# A nanobody against a Ktedonobacter response regulator

The nanobody covers a largely helical surface on its target, a response regulator transcription factor from Ktedonobacter. Leucines and alanines there lie among acidic residues, arginines and a histidine. Every structure and binding effect described here is computed rather than measured.

Target sequence: MTFRQNALDPLSAREQDVLHLLTRGASNQDIAEALTVTTDTIKHHVANILSKLEVTNRTQAVARARALGLLSQGE

Starting nanobody: EVQLVESGGGLVQPGGSLRLSCAASGFTSDNAIMSWVRQAPGKGLEWVSYIDLLDGYTNYADSVKGRFTISRDNSKNTLYLQMNSLRAEDTASYYCARVELTSGSSTVWGQGTLVTVSS

Modelled complex:
Amino acid sequence: MTFRQNALDPLSAREQDVLHLLTRGASNQDIAEALTVTTDTIKHHVANILSKLEVTNRTQAVARARALGLLSQGE
Amino acid sequence: EVQLVESGGGLVQPGGSLRLSCAASGFTSDNAIMSWVRQAPGKGLEWVSYIDLLDGYTNYADSVKGRFTISRDNSKNTLYLQMNSLRAEDTASYYCARVELTSGSSTVWGQGTLVTVSS
């Protein structure tokens, strides 16, 4: 693709897990339960993801991640 | 009516292997994440691994990466955790959990199976 995520702060390994689950439609509580952390922890990860992807909401984050090829490799 | 039942725990020497099973029943969809979570005696819960049932994506805690493998058998609705190169710090009760990926959904937990790694 013509645009690469190198121009953005890279996502941490945990942030990549969180972003994957966001793209699957998981709520913050679902993600917290799946990764065995608090919902406050997930909110912080989501805020960091939004900042790193330069978007303002989860719908935009999912769209940006798909456009950048960050999570297109589920299988 | 939905249920998860773990089995396969036991006593094993350091360096040994065990395979845990989690038999799932009563679930009607693959729109879910399944996780292995462990609790060492006197400690809090530690996430071990998950698998996304829809697309097969997996990941592992750094503490187990390269030694543990999560997998599933769709024909039996069974989740597995293959644990190799076991260490004393792997001693814990191991639980499987299933998180339904819908708005406001709940998590189902098994009752756990004890793994003891000791000489």
């Amino acid at each position: 693709m013509t645009f690469r995520q190198n121009a953005l702060d890279p996502l941490s390994a945990r942030e990549q897990d969180v972003l994957h689950l966001l793209t699957r439609g998981a709520s913050n509580q679902d993600i917290a339960e799946a990764l065995t952390v608090t919902t406050d922890t997930i909110k912080h990860h989501v805020a960091n993801i939004l900042s790193k992807l330069e978007v303002t909401n989860r719908t935009q984050a999912v769209a940006r991640a798909r456009a950048l090829g960050l999570l297109s490799q589920g299988e | 009516e939905v249920q998860l039942v773990e089995s396969g725990g036991g006593l094993v020497q350091p360096g040994g292997s065990l395979r845990l099973s989690c038999a799932a029943s009563g679930f009607t969809s693959d729109n879910a994440i399944m996780s292995w979570v462990r609790q060492a005696p006197g400690k809090g819960l530690e996430w071990v691994s998950y698998i996304d049932l829809l697309d097969g994506y997996t990941n592992y805690a750094d503490s187990v990466k390269g030694r543990f493998t999560i997998s599933r058998d769709n024909s039996k609705n069974t989740l597995y955790l293959q644990m190799n190169s076991l260490r004393a710090e792997d001693t814990a009760s191991y639980y499987c959990a299933r998180v339904e990926l819908t708005s406001g959904s709940s998590t189902v937990w098994g009752q756990g199976t004890l793994v003891t790694v000791s000489s």

Numbering runs sequentially along each chain and follows no antibody scheme.

At the start, the binder's CDR1 loop meets target Leu21, Arg24 and Ala34, while CDR2 meets target Asp17, His20, Arg24 and Leu35. CDR3 reaches from target Arg24 to Ala34, and framework residues add further contacts. Each variant is made from, and compared with, the incumbent, meaning the best design so far.

## The CDR1 and CDR3 surface

What does Ile33Thr in the binder's CDR1 do?

Prediction: Modelled affinity is essentially unchanged, so Ile33 stays. Isoleucine rests against target Leu21 and Ala34, whereas the smaller threonine reaches only Ala34. New contacts may compensate: binder Tyr50 meets target Leu21, and binder Tyr57 hydrogen-bonds to target Asp17.

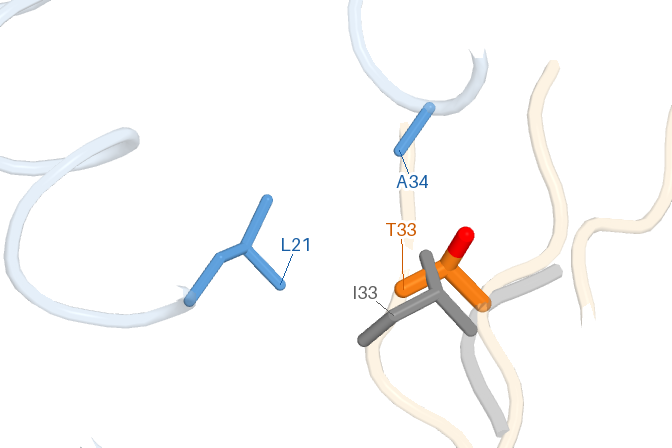
Ile33Thr beside target Leu21 and Ala34, with the old side chain gray, the new one orange and target residues blue. Here and below, any dashes link polar atoms that lie close in one sampled model; the discussion ignores those that don't recur across predictions.

How does the binder fare with Leu101Tyr in CDR3?

Prediction: The mutation is predicted to weaken binding and is dropped. Leucine lies against target Arg24 and Ala26, while tyrosine cannot be placed reliably. Its larger ring may fit this spot poorly.

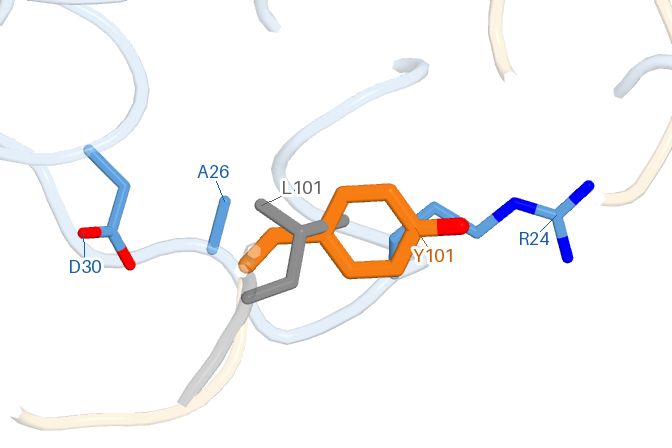
Leu101Tyr with target Arg24, Ala26 and Asp30.

What about an acid at the same position, Leu101Glu?

Prediction: Predicted affinity falls sharply, and leucine remains. Glutamate could in principle pair with target Arg24, but no dependable arrangement emerges. Lost nonpolar packing and repulsion from nearby target Asp30 are possible causes.

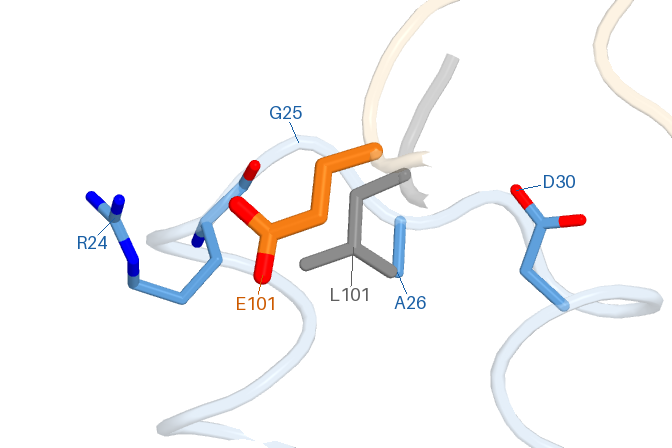
Leu101Glu with target Arg24, Gly25, Ala26 and Asp30.

Does the neighbouring CDR3 mutation Thr102Arg make a difference?

Prediction: Binding is expected to stay about the same, and the incumbent stands. Threonine has no lasting contact with the target. Arginine leans on target Gly25 and makes a backbone hydrogen bond to target Asp30, so extra contacts need not bring a gain.

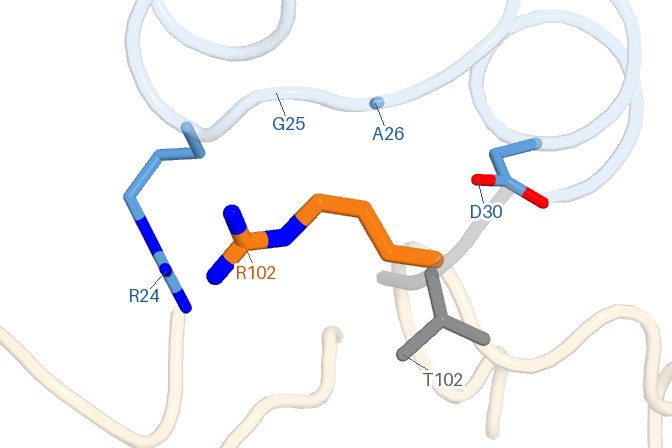
Thr102Arg near target Arg24, Gly25, Ala26 and Asp30.

What follows from enlarging a CDR3 side chain with Val99Ile?

Prediction: Computed affinity holds level, so valine stays. Both residues sit against target Asp30, Glu33 and Ala34. Elsewhere, binder Tyr57 gains a hydrogen bond to target Asp17 and binder Ile33 loses touch with target Ala34, changes that may cancel.

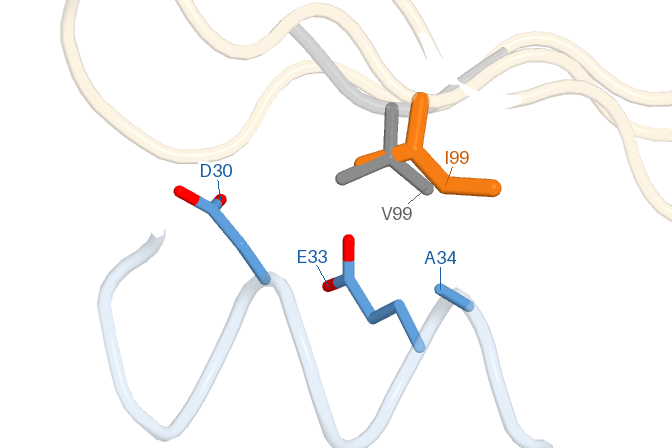
Val99Ile beside target Asp30, Glu33 and Ala34.

## Around target Arg24

What happens when Asp52Arg reverses a charge in the binder's CDR2?

Prediction: The reversal is predicted to weaken binding greatly and is discarded. Aspartate hydrogen-bonds to target His20 and lies against target Arg24, forming a salt bridge. The new arginine's position is uncertain, but replacing an attractive charge with a repulsive one plausibly explains the loss.

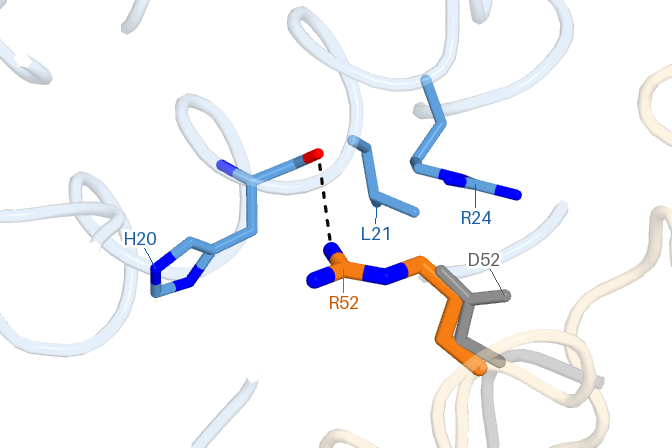
Asp52Arg with target His20, Leu21 and Arg24.

How does Asp30Asn, in the binder's CDR1, compare?

Prediction: Predicted affinity rises, and this variant becomes the incumbent. The mutation removes a negative charge with little change in shape. Either residue only grazes target Arg24, so the contacts do not explain the gain.

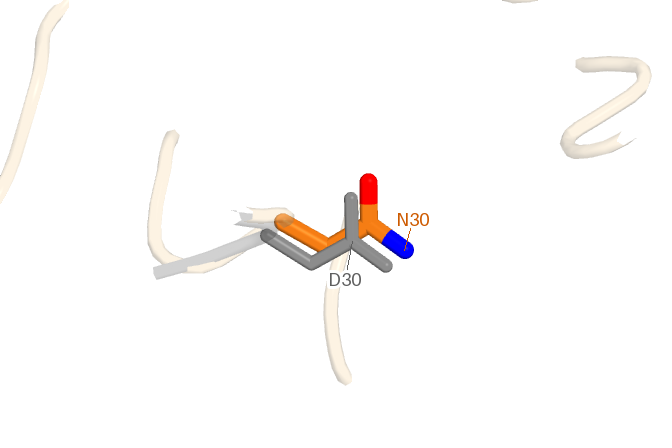
Binder Asp30Asn, with no target residue close enough to draw.

## Along CDR2

What is the effect of removing a methyl group from the binder with Thr58Ser?

Prediction: This is predicted to strengthen binding, and Ser58 joins Asn30 in the incumbent. Neither threonine nor serine touches the target consistently, which leaves the cause unclear.

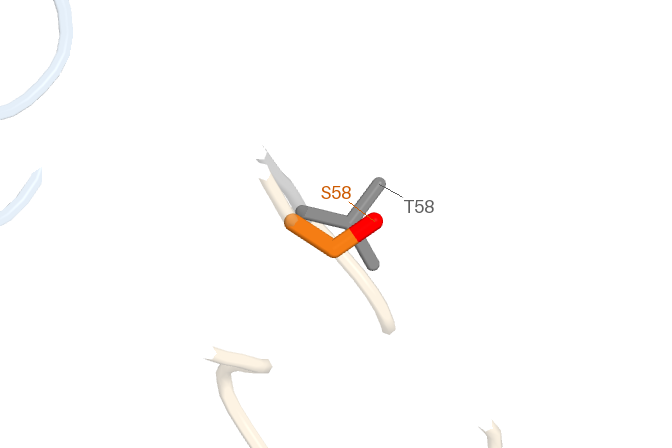
Thr58Ser, with no target residue within drawing distance.

And removing a hydroxyl from the binder with Tyr50Phe?

Prediction: Modelled affinity rises, so Phe50 is carried forward too. The ring still rests against target Asp17 and Leu35 but gives up its hydrogen bond to Asp17. Binder Tyr57 now packs against that aspartate and hydrogen-bonds to it. A plain aromatic ring may suit position 50 because a neighbour can satisfy the acid.

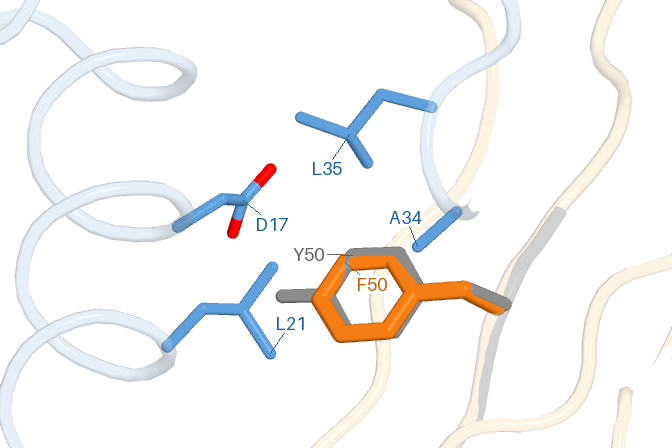
Tyr50Phe among target Asp17, Leu21, Ala34 and Leu35.

What comes of the binder charge swap Asp55Lys?

Prediction: Little changes in predicted affinity, and Asp55 is retained. Aspartate only brushes target His20 and Gly74. Lysine lies along target His20 and Arg24, and binder Asp52 gains packing against His20. A positive charge near Arg24 may offset the added contact.

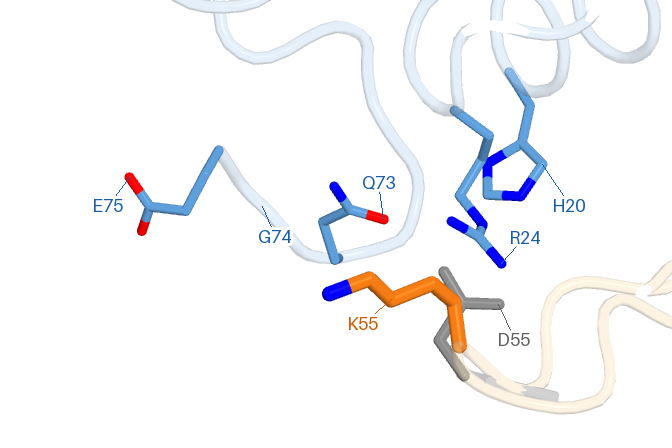
Asp55Lys with target His20, Arg24, Gln73, Gly74 and Glu75.

## The binder leucines beside target Arg24

How does an aromatic ring fare in CDR2, with Leu54Tyr?

Prediction: Computed binding is about as strong as before, and the incumbent is kept. Tyrosine rests on target Arg24 just as leucine does, finding no new partner.

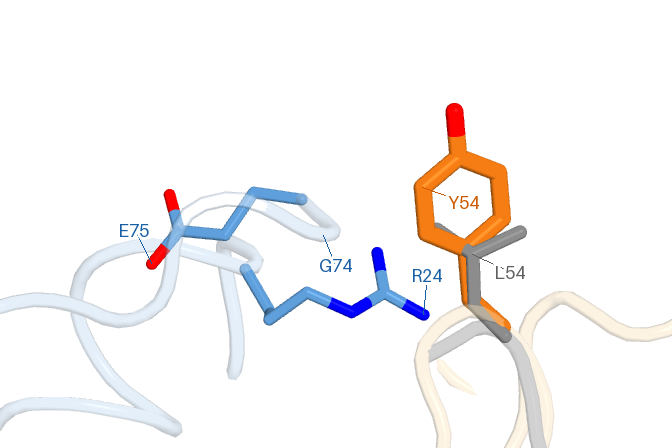
Leu54Tyr near target Arg24, Gly74 and Glu75.

What if that side chain shrinks instead, with Leu54Ala?

Prediction: Predicted affinity hardly moves, and the mutation is not adopted. Alanine gives up most of leucine's contact with target Arg24, suggesting that this packing contributes little.

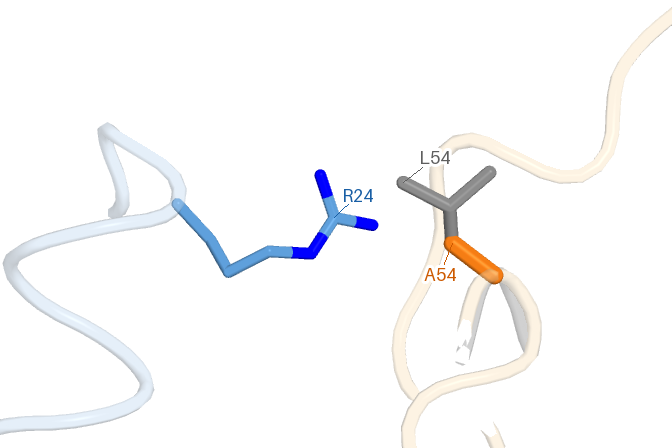
Leu54Ala beside target Arg24.

What does a neutral amide do in CDR3, with Leu101Gln?

Prediction: Glutamine is predicted to weaken binding, so leucine stays. In the incumbent, Leu101 touches target Arg24, Ala26 and Asp30. Glutamine keeps the Ala26 contact and hydrogen-bonds to the Arg24 backbone, but loses the other packing. Together with the tyrosine and glutamate variants, this suggests a preference for a medium-sized, nonpolar side chain.

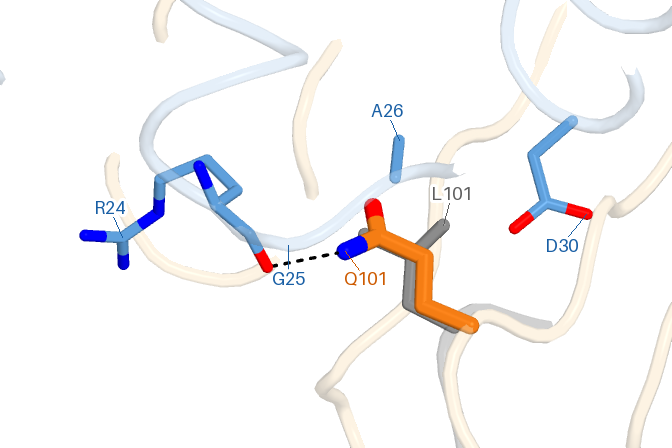
Leu101Gln with target Arg24, Gly25, Ala26 and Asp30.

How does a more flexible side chain, from Leu54Met, perform in CDR2?

Prediction: No real shift in affinity is expected, and Leu54 remains. Methionine preserves the contact with target Arg24. Since tyrosine and alanine also perform similarly, the position appears tolerant.

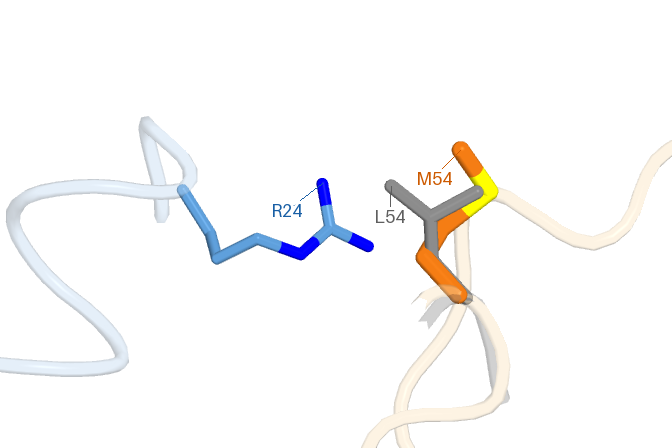
Leu54Met beside target Arg24.

## Around target Asp17

What results from Tyr57Phe in the binder's CDR2?

Prediction: Predicted affinity falls steeply, and tyrosine is retained. Phenylalanine still meets target His20 but loses both the hydrogen bond and the packing with target Asp17. The hydroxyl probably secures the ring against that acid, a role that may matter especially now that binder position 50 lacks one.

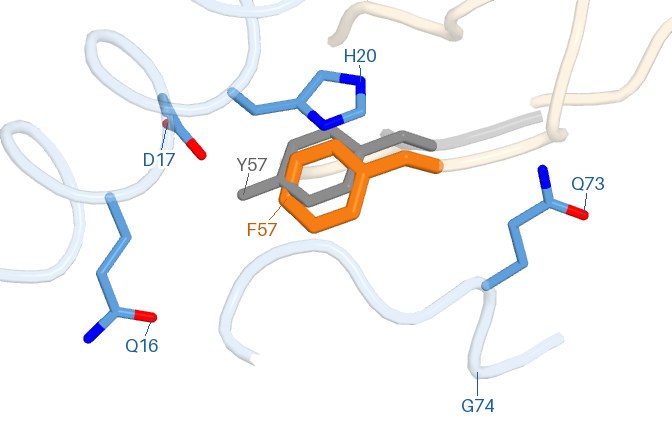
Tyr57Phe with target Gln16, Asp17, His20, Gln73 and Gly74.

What happens when Phe50Arg puts a positive charge in CDR2?

Prediction: This variant is predicted to bind far more weakly and is set aside. Phenylalanine packs against target Asp17 and Leu35. Arginine keeps the Leu35 contact and forms a salt bridge with Asp17, but comes close to the like charge of target Arg14. Binder Ile33 and Ser35 lose their contacts with target Ala34, and binder Trp47 parts from Arg14.

Repulsion and this disruption seem to outweigh both the salt bridge and new CDR3 contacts with target Leu21, Asp30 and Glu33.

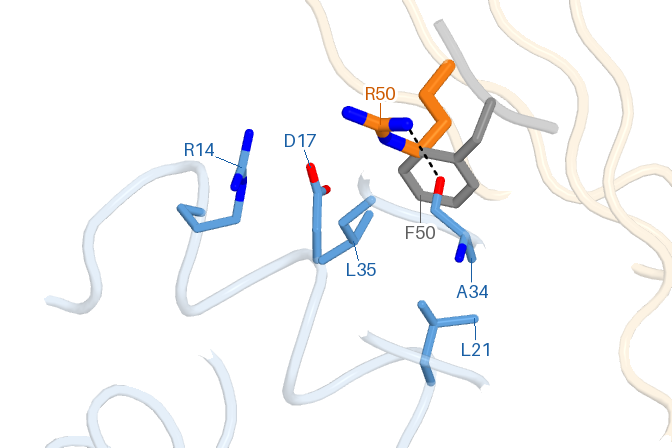
Phe50Arg among target Arg14, Asp17, Leu21, Ala34 and Leu35.

## The whole interface

The best design overall combines Asp30Asn, Tyr50Phe and Thr58Ser. It is predicted to bind far more strongly than the starting nanobody, and its interface is modelled with confidence.

Final nanobody: EVQLVESGGGLVQPGGSLRLSCAASGFTSNNAIMSWVRQAPGKGLEWVSFIDLLDGYSNYADSVKGRFTISRDNSKNTLYLQMNSLRAEDTASYYCARVELTSGSSTVWGQGTLVTVSS

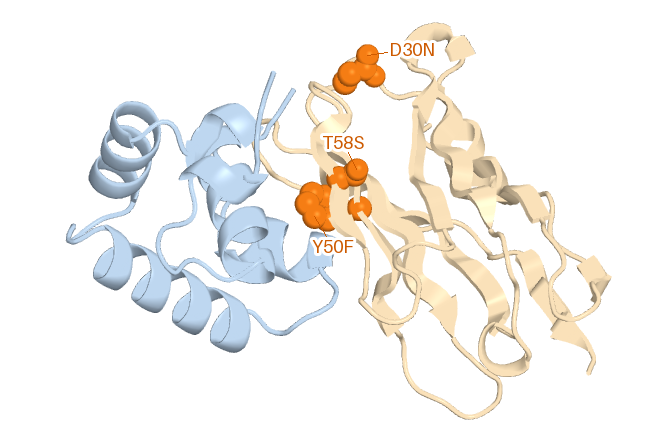
The final complex, with the target pale blue, the binder pale orange and side chains that differ from the start as orange spheres.

The predictions favor an uncharged aromatic ring at binder position 50, preferably phenylalanine, against target Asp17 and Leu35, with binder Tyr57 offering its hydroxyl to Asp17. Around target Arg24, they favor an acid at binder position 52 and a nonpolar leucine at 101. Binder Asn30 and Ser58 are also preferred, for reasons the contacts do not reveal.

Binder Asn31, Ser35, Trp47, Asn59 and Ser105 supply further hydrogen bonds, though no variant tests them. Binder positions 33, 54, 55, 99 and 102 accept the mutations tried without a clear gain.

The changes to avoid, on these predictions, are arginine at binder position 50 or 52, near the target's own arginines, a bulkier or more polar residue at 101, and loss of the Tyr57 hydroxyl.